# Shaping a minibinder against trigger factor

The target is the FKBP-type PPIase domain of trigger factor from *Ehrlichia chaffeensis*.

Target sequence: SDKLVIDYQNKIKGKILRGGSAKDFVLVLGKGVALREFEDQLIGMKVGESKTFPLTFPNDYGMVHLAGKTTDMSVTVKSVYVMKGM

Starting binder: SIEFLLSPRALAFIPLILGPKEFRKILKQATPEQIEKMEKLIIRMLDDEENFDENFEKFRKVIQEVIEKIANQ

Backbone model:
């Protein structure tokens, strides 16, 4: 499993969602600590690469106005580390 | 408590790359001190709009600490 350091920004209709952005966020793939749809979009991304993609929130998401909604997620990969003990 | 952190009110504050399932997994790996800190920060975010951004950043940092712990397992 890879550990990534990313910046991300989540928007609806061109506006950044409150709590929807971060810089230097540490994420590990394959350990179930981020939405699967989000993780799947990061597979194969290279350091310095940016990607914008639709992200659909689960129907049981805690913010009811986002449950089942699709947003525009932008991600920049800043670092990739291969985790020991894989 | 973990029960409070998984309530609808608290789930409104989790980083928008996580769902309730993912947050539950993170909470199972958090220390009691980290659980208490997250609870206090959510209460501050509910009560103190002026300092929302600062408290959210602190909350996100605790989540990142636990994610880092999971990554090293």
């Amino acid at each position: 499993s890879d550990k990534l350091v990313i910046d991300y920004q989540n928007k609806i209709k061109g506006k950044i969602l409150r709590g929807g952005s971060a810089k230097d966020f540490v994420l590990v793939l394959g350990k179930g600590v981020a939405l699967r749809e989000f993780e799947d979009q990061l597979i194969g991304m290279k350091v310095g690469e940016s990607k914008t993609f639709p992200l659909t929130f689960p129907n049981d998401y805690g913010m009811v106005h986002l449950a089942g909604k699709t947003t525009d997620m932008s991600v920049t990969v800043k670092s990739v580390y291969v985790m020991k003990g894989m | 408590s973990i029960e409070f952190l998984l309530s609808p009110r608290a789930l409104a504050f989790i980083p928008l790359i996580l769902g309730p399932k993912e947050f539950r997994k993170i909470l199972k790996q958090a220390t009691p001190e980290q659980i208490e800190k997250m609870e206090k920060l959510i209460i501050r975010m509910l009560d103190d709009e002026e300092n929302f951004d600062e408290n959210f950043e602190k909350f996100r940092k605790v989540i990142q600490e636990v994610i880092e712990k999971i990554a090293n397992q």

All structures and verdicts on binding here come from computation, not experiment.

## The binder's loop and nearby helices

The first variant changed glycine 19 to histidine and lysine 25 to arginine. In the binder's loop, Gly19 only brushed the target's Leu35 and Tyr61, while helical Lys25 hydrogen-bonded to the target's Lys31 backbone and rested on Gly32. The pair came out far behind the starting design in the prediction. His19 made a backbone hydrogen bond with the target's Val33, but Arg25 left Gly32, and binder Glu22 and Ile26 lost packing along Val33 to Leu35. The added bulk may have unseated this helix, though neither substitution can be singled out.

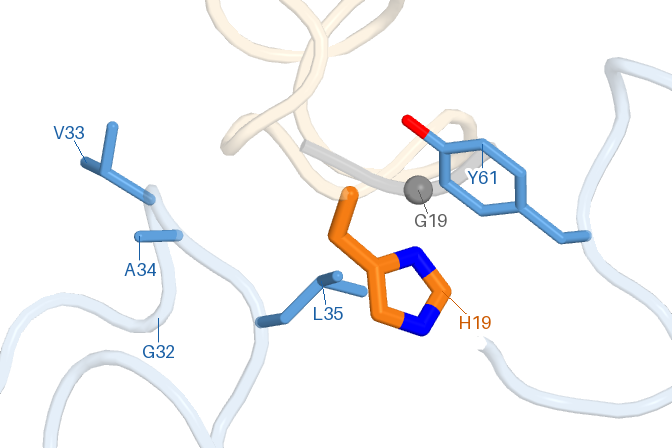
Glycine 19 to histidine near the target's Val33, Leu35 and Tyr61, with the old residue gray, the new one orange and the target blue. Each close-up shows one of several predicted models, with close polar atoms joined by dashes; the text follows the consensus of the predictions, so the two can differ.

Next came alanine 12 to leucine and arginine 60 to leucine. Ala12 grazed the target's Met63, and Arg60, on the binder's last helix, lay against Ala22 and Phe25. The prediction put this variant ahead, and it became the working design. Leu12 still only grazed Met63, and Leu60 kept Phe25. An uncharged side chain may suit that aromatic ring, but the credit belongs to the pair.

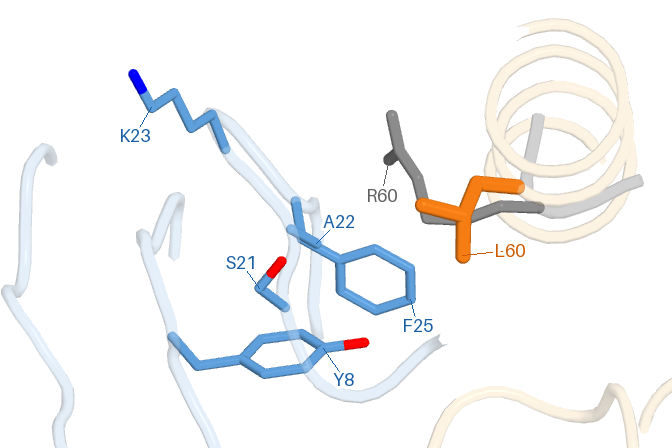
Arginine 60 to leucine beside the target's Ala22 and Phe25.

Isoleucine 14 to glutamate altered a loop residue that scarcely reached the target's Tyr61. It came out behind in the prediction. Glu14 skimmed Tyr61 and Met63, and binder Glu22 lost the target's Gly32. A charge may be unwelcome beside these largely nonpolar side chains.

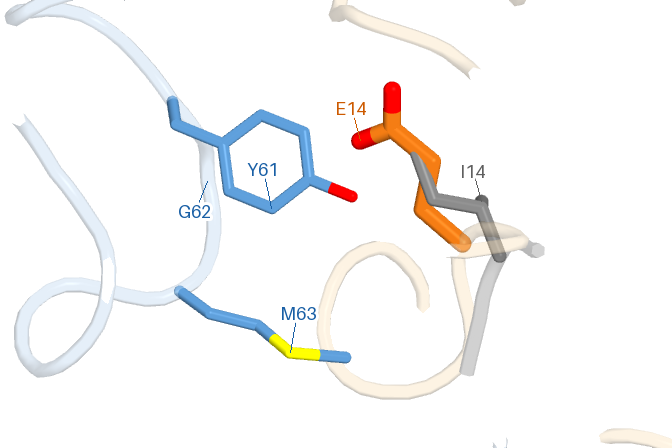
Isoleucine 14 to glutamate near the target's Tyr61 and Met63.

## The last helix and the target's strands

Alanine 71 to leucine enlarged a residue that sat against the target's Val28. This variant fell behind in the prediction. Leu71 added the target's Lys3, but binder Glu22, Lys25 and Ile70 lost packing with Lys31 and Gly32. Possibly the larger side chain levered the binder off that loop.

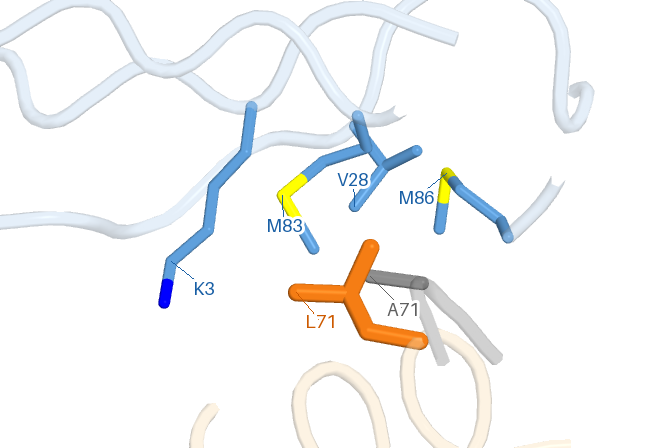
Alanine 71 to leucine by the target's Lys3 and Val28.

Glutamate 22 to histidine was paired with isoleucine 67 to arginine. Glu22 had run along the target's Gly32 to Leu35, and Ile67 had leaned on Phe25. The prediction left the pair far behind. No reliable bound arrangement emerged, so there were no contacts to read. Burying arginine in a hydrophobic patch could be costly, but His22 might also be responsible.

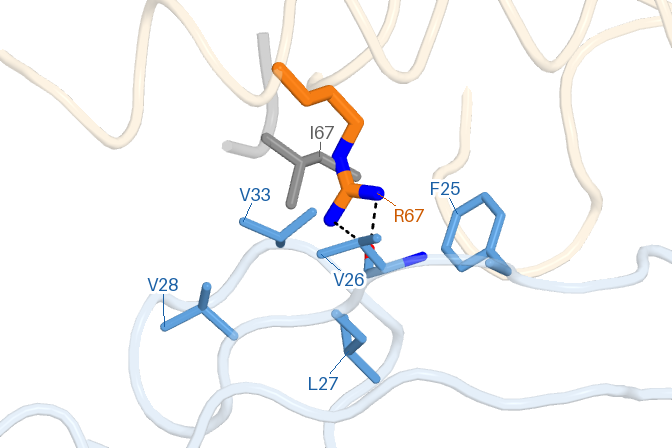
Isoleucine 67 to arginine, with the target's Phe25, Leu27 and Val33.

Isoleucine 67 to leucine reshaped the same contact with the target's Phe25. It came out level in the prediction and was not kept. Leu67 reached Val33 as well, while binder Ile70 let go of it. Similar size and chemistry probably made this an even exchange.

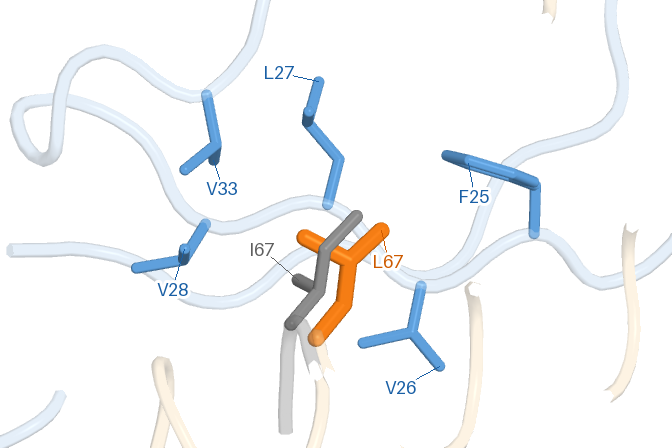
Isoleucine 67 to leucine near the target's Phe25 and Val33.

Near the binder's tip, asparagine 72 to tyrosine replaced a residue in faint contact with the target's Met83. The prediction was essentially unchanged, so Asn72 stayed. The ring did settle against Met83, but this peripheral contact apparently mattered little.

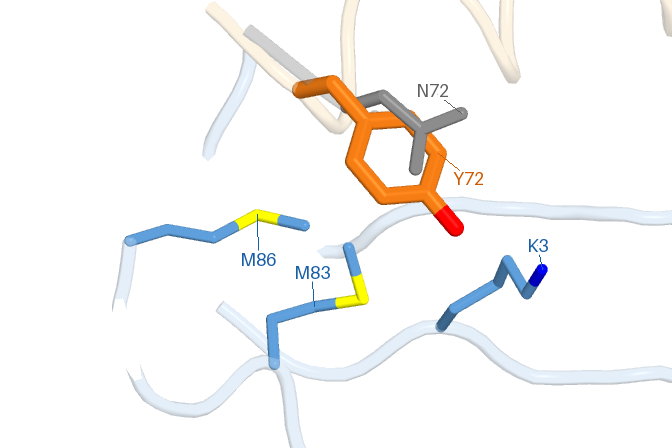
Asparagine 72 to tyrosine beside the target's Met83.

Glutamine 64 to asparagine shortened a side chain lying on the target's Phe25. The variant came out ahead in the prediction and took over as the working design. Asn64 hydrogen-bonded to the backbone of the target's Asp24 and Val26 and packed against Phe25 and Val26. Binder Pro15 and Ile63 also reached Phe25, suggesting that the shorter residue allowed a closer fit.

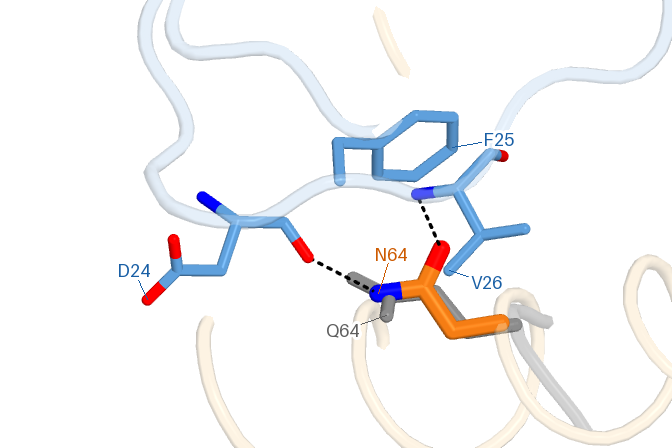
Glutamine 64 to asparagine along the target's Asp24, Phe25 and Val26.

## The loop among the target's hydrophobic residues

Leucine 16 to phenylalanine changed a binder residue nestled among the target's Leu17, Gly19, Gly20, Phe57 and Leu66. In the prediction, it finished behind. Phe16 gained Asn10, lost Gly19 and kept the rest. The pocket may favor leucine's shape over a larger, flat ring.

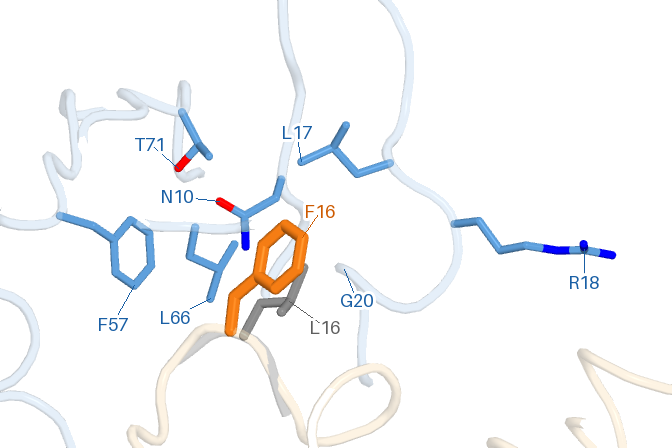
Leucine 16 to phenylalanine among the target's Asn10, Leu17, Phe57 and Leu66.

Leucine 18 to methionine involved a residue whose backbone hydrogen-bonded to the target's Tyr61. This one moved ahead in the prediction, and Met18 joined the working design. The bond remained, and farther away binder Glu49 and Glu68 gained packing with the target's Arg18 and Lys3, respectively. Methionine's flexibility may have helped the binder settle, but its own contacts did not explain the gain.

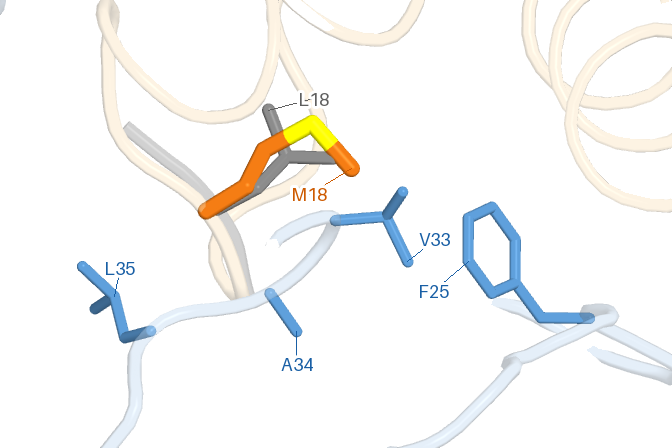
Leucine 18 to methionine near the target's Phe25, Val33 and Leu35.

Isoleucine 17 to serine replaced a side chain that met the target's Tyr8, Phe25 and Phe38, on a residue bonded backbone to backbone with Leu35. The prediction placed it behind. Ser17 held every contact except Phe25, while binder Leu16 lost a backbone hydrogen bond to the target's Asn10. A small polar group probably filled this aromatic pocket poorly.

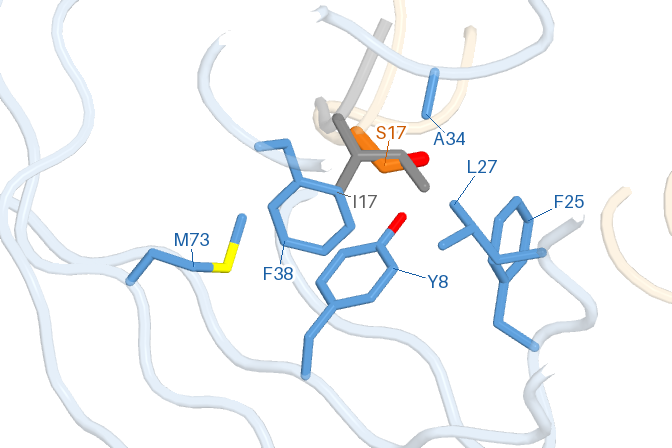
Isoleucine 17 to serine among the target's Tyr8, Phe25 and Phe38.

## Polar contacts along the strands and at the rim

Asparagine 64 to valine swapped out the residue that hydrogen-bonded to the backbone of the target's Asp24 and Val26. The two came out even in the prediction, and Asn64 was retained. Val64 lost both bonds but still packed against Phe25 and Val26. Compact size may therefore matter more here than hydrogen bonding.

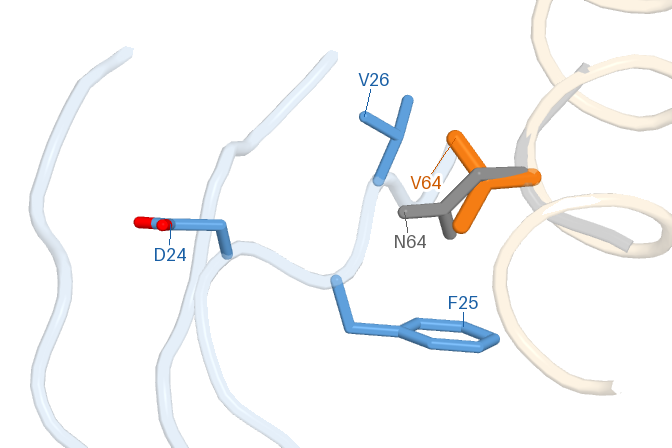
Asparagine 64 to valine beside the target's Asp24, Phe25 and Val26.

Glutamate 68 to glutamine neutralized the binder's salt-bridge partner for the target's Lys3. The prediction hardly moved, and the substitution was set aside. Gln68 packed on the target's Val26 instead. Surface salt bridges compete with water, which may be why this one seemed dispensable.

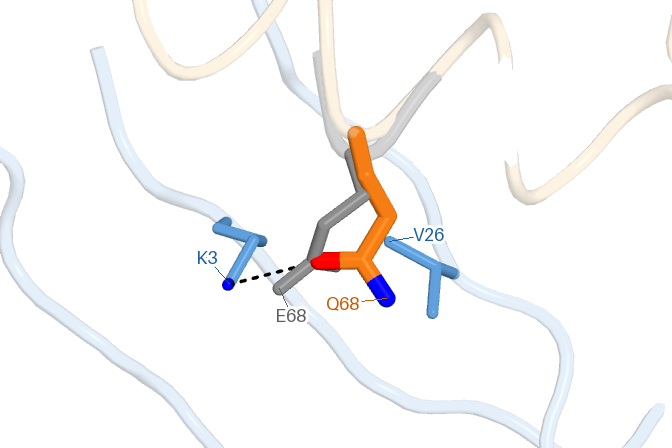
Glutamate 68 to glutamine near the target's Lys3 and Val26.

Another variant combined glutamate 49 to aspartate with asparagine 64 to glutamine. Glu49 formed a salt bridge with the target's Arg18, and Asn64 lay along Asp24 to Val26. Together they came out behind in the prediction. Asp49 kept the bridge, but Gln64 held only Phe25, a ring that binder Pro15 and Leu60 both lost. This fit the earlier preference for a shorter residue at position 64, although Asp49 may have contributed.

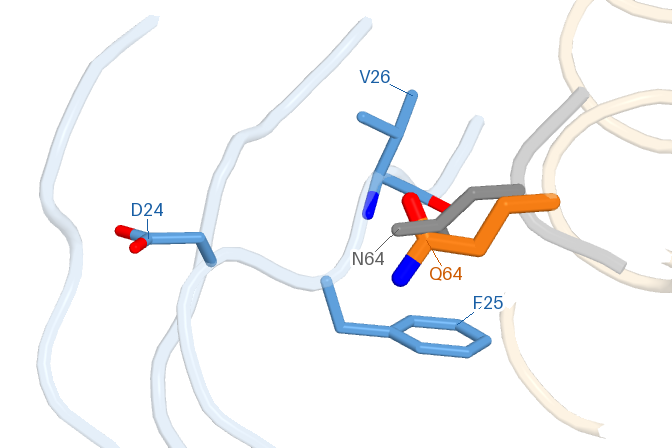
Asparagine 64 to glutamine along the target's Asp24, Phe25 and Val26.

## Nonpolar contacts on the loop and helix

Leucine 16 to alanine trimmed the side chain surrounded by the target's Leu17, Gly19, Gly20, Phe57, Tyr61 and Leu66. It trailed the working design in the prediction. Ala16 made only glancing contacts, probably leaving the pocket underfilled. With phenylalanine also behind, leucine looked like the best-matched size of the three.

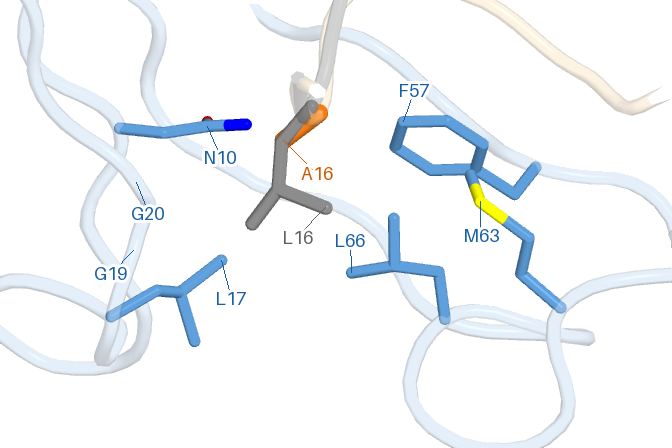
Leucine 16 to alanine among the target's Leu17, Phe57 and Leu66.

Isoleucine 67 to phenylalanine put a ring where the binder met the target's Phe25, Val26 and Leu27. The variant came out far behind in the prediction. Phe67 kept those contacts and added Val33, but binder Pro15, Glu22 and Glu49 lost packing with the target's Phe25, Gly32 and Arg18, respectively. Since leucine was tolerated, the ring's bulk may have wedged the surfaces apart.

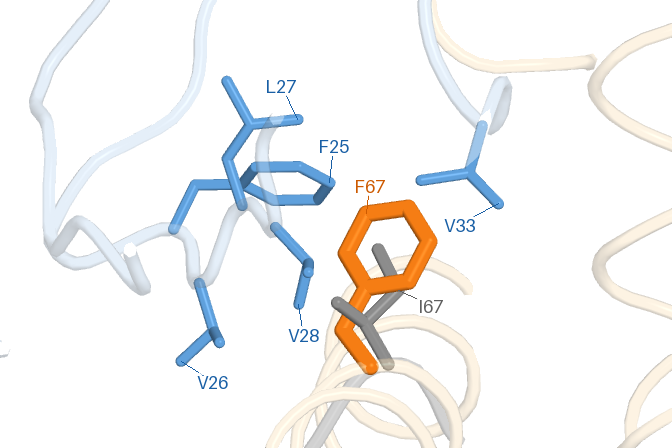
Isoleucine 67 to phenylalanine by the target's Phe25, Leu27 and Val33.

## What this target wants

The best design carried alanine 12 to leucine, leucine 18 to methionine, arginine 60 to leucine and glutamine 64 to asparagine. It came out far ahead of the start in the prediction, with a confidently modelled interface.

Final binder: SIEFLLSPRALLFIPLIMGPKEFRKILKQATPEQIEKMEKLIIRMLDDEENFDENFEKFLKVINEVIEKIANQ

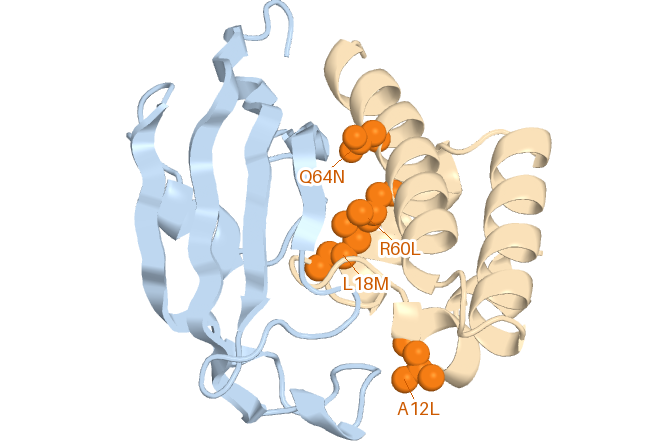
The final complex, with the target pale blue, the binder pale orange and the side chains that differ from the start as orange spheres.

The predictions favor a binder loop with two medium-sized hydrophobic anchors: Leu16 by the target's Leu17, Phe57 and Leu66, and Ile17 among Tyr8, Phe25 and Phe38. Backbone hydrogen bonds to the target's Asn10, Leu35 and Tyr61 support this loop, and methionine is preferred to leucine at binder position 18.

On the last helix, they favor modest side chains around the target's Phe25 and Val28: asparagine or valine at 64, isoleucine or leucine at 67, and alanine at 71. Leucines at 12 and 60 are favored as a pair. The charge at binder position 68 and added packing at 72 appear to matter little.

The predictions argue against rings at binder positions 16 and 67, small residues at 16 and 17, glutamate at 14 and extra bulk at 71. Substitutions that loosen the hold on the target's Lys31 to Leu35 loop also call for caution, since a new contact in one place often came with losses in another.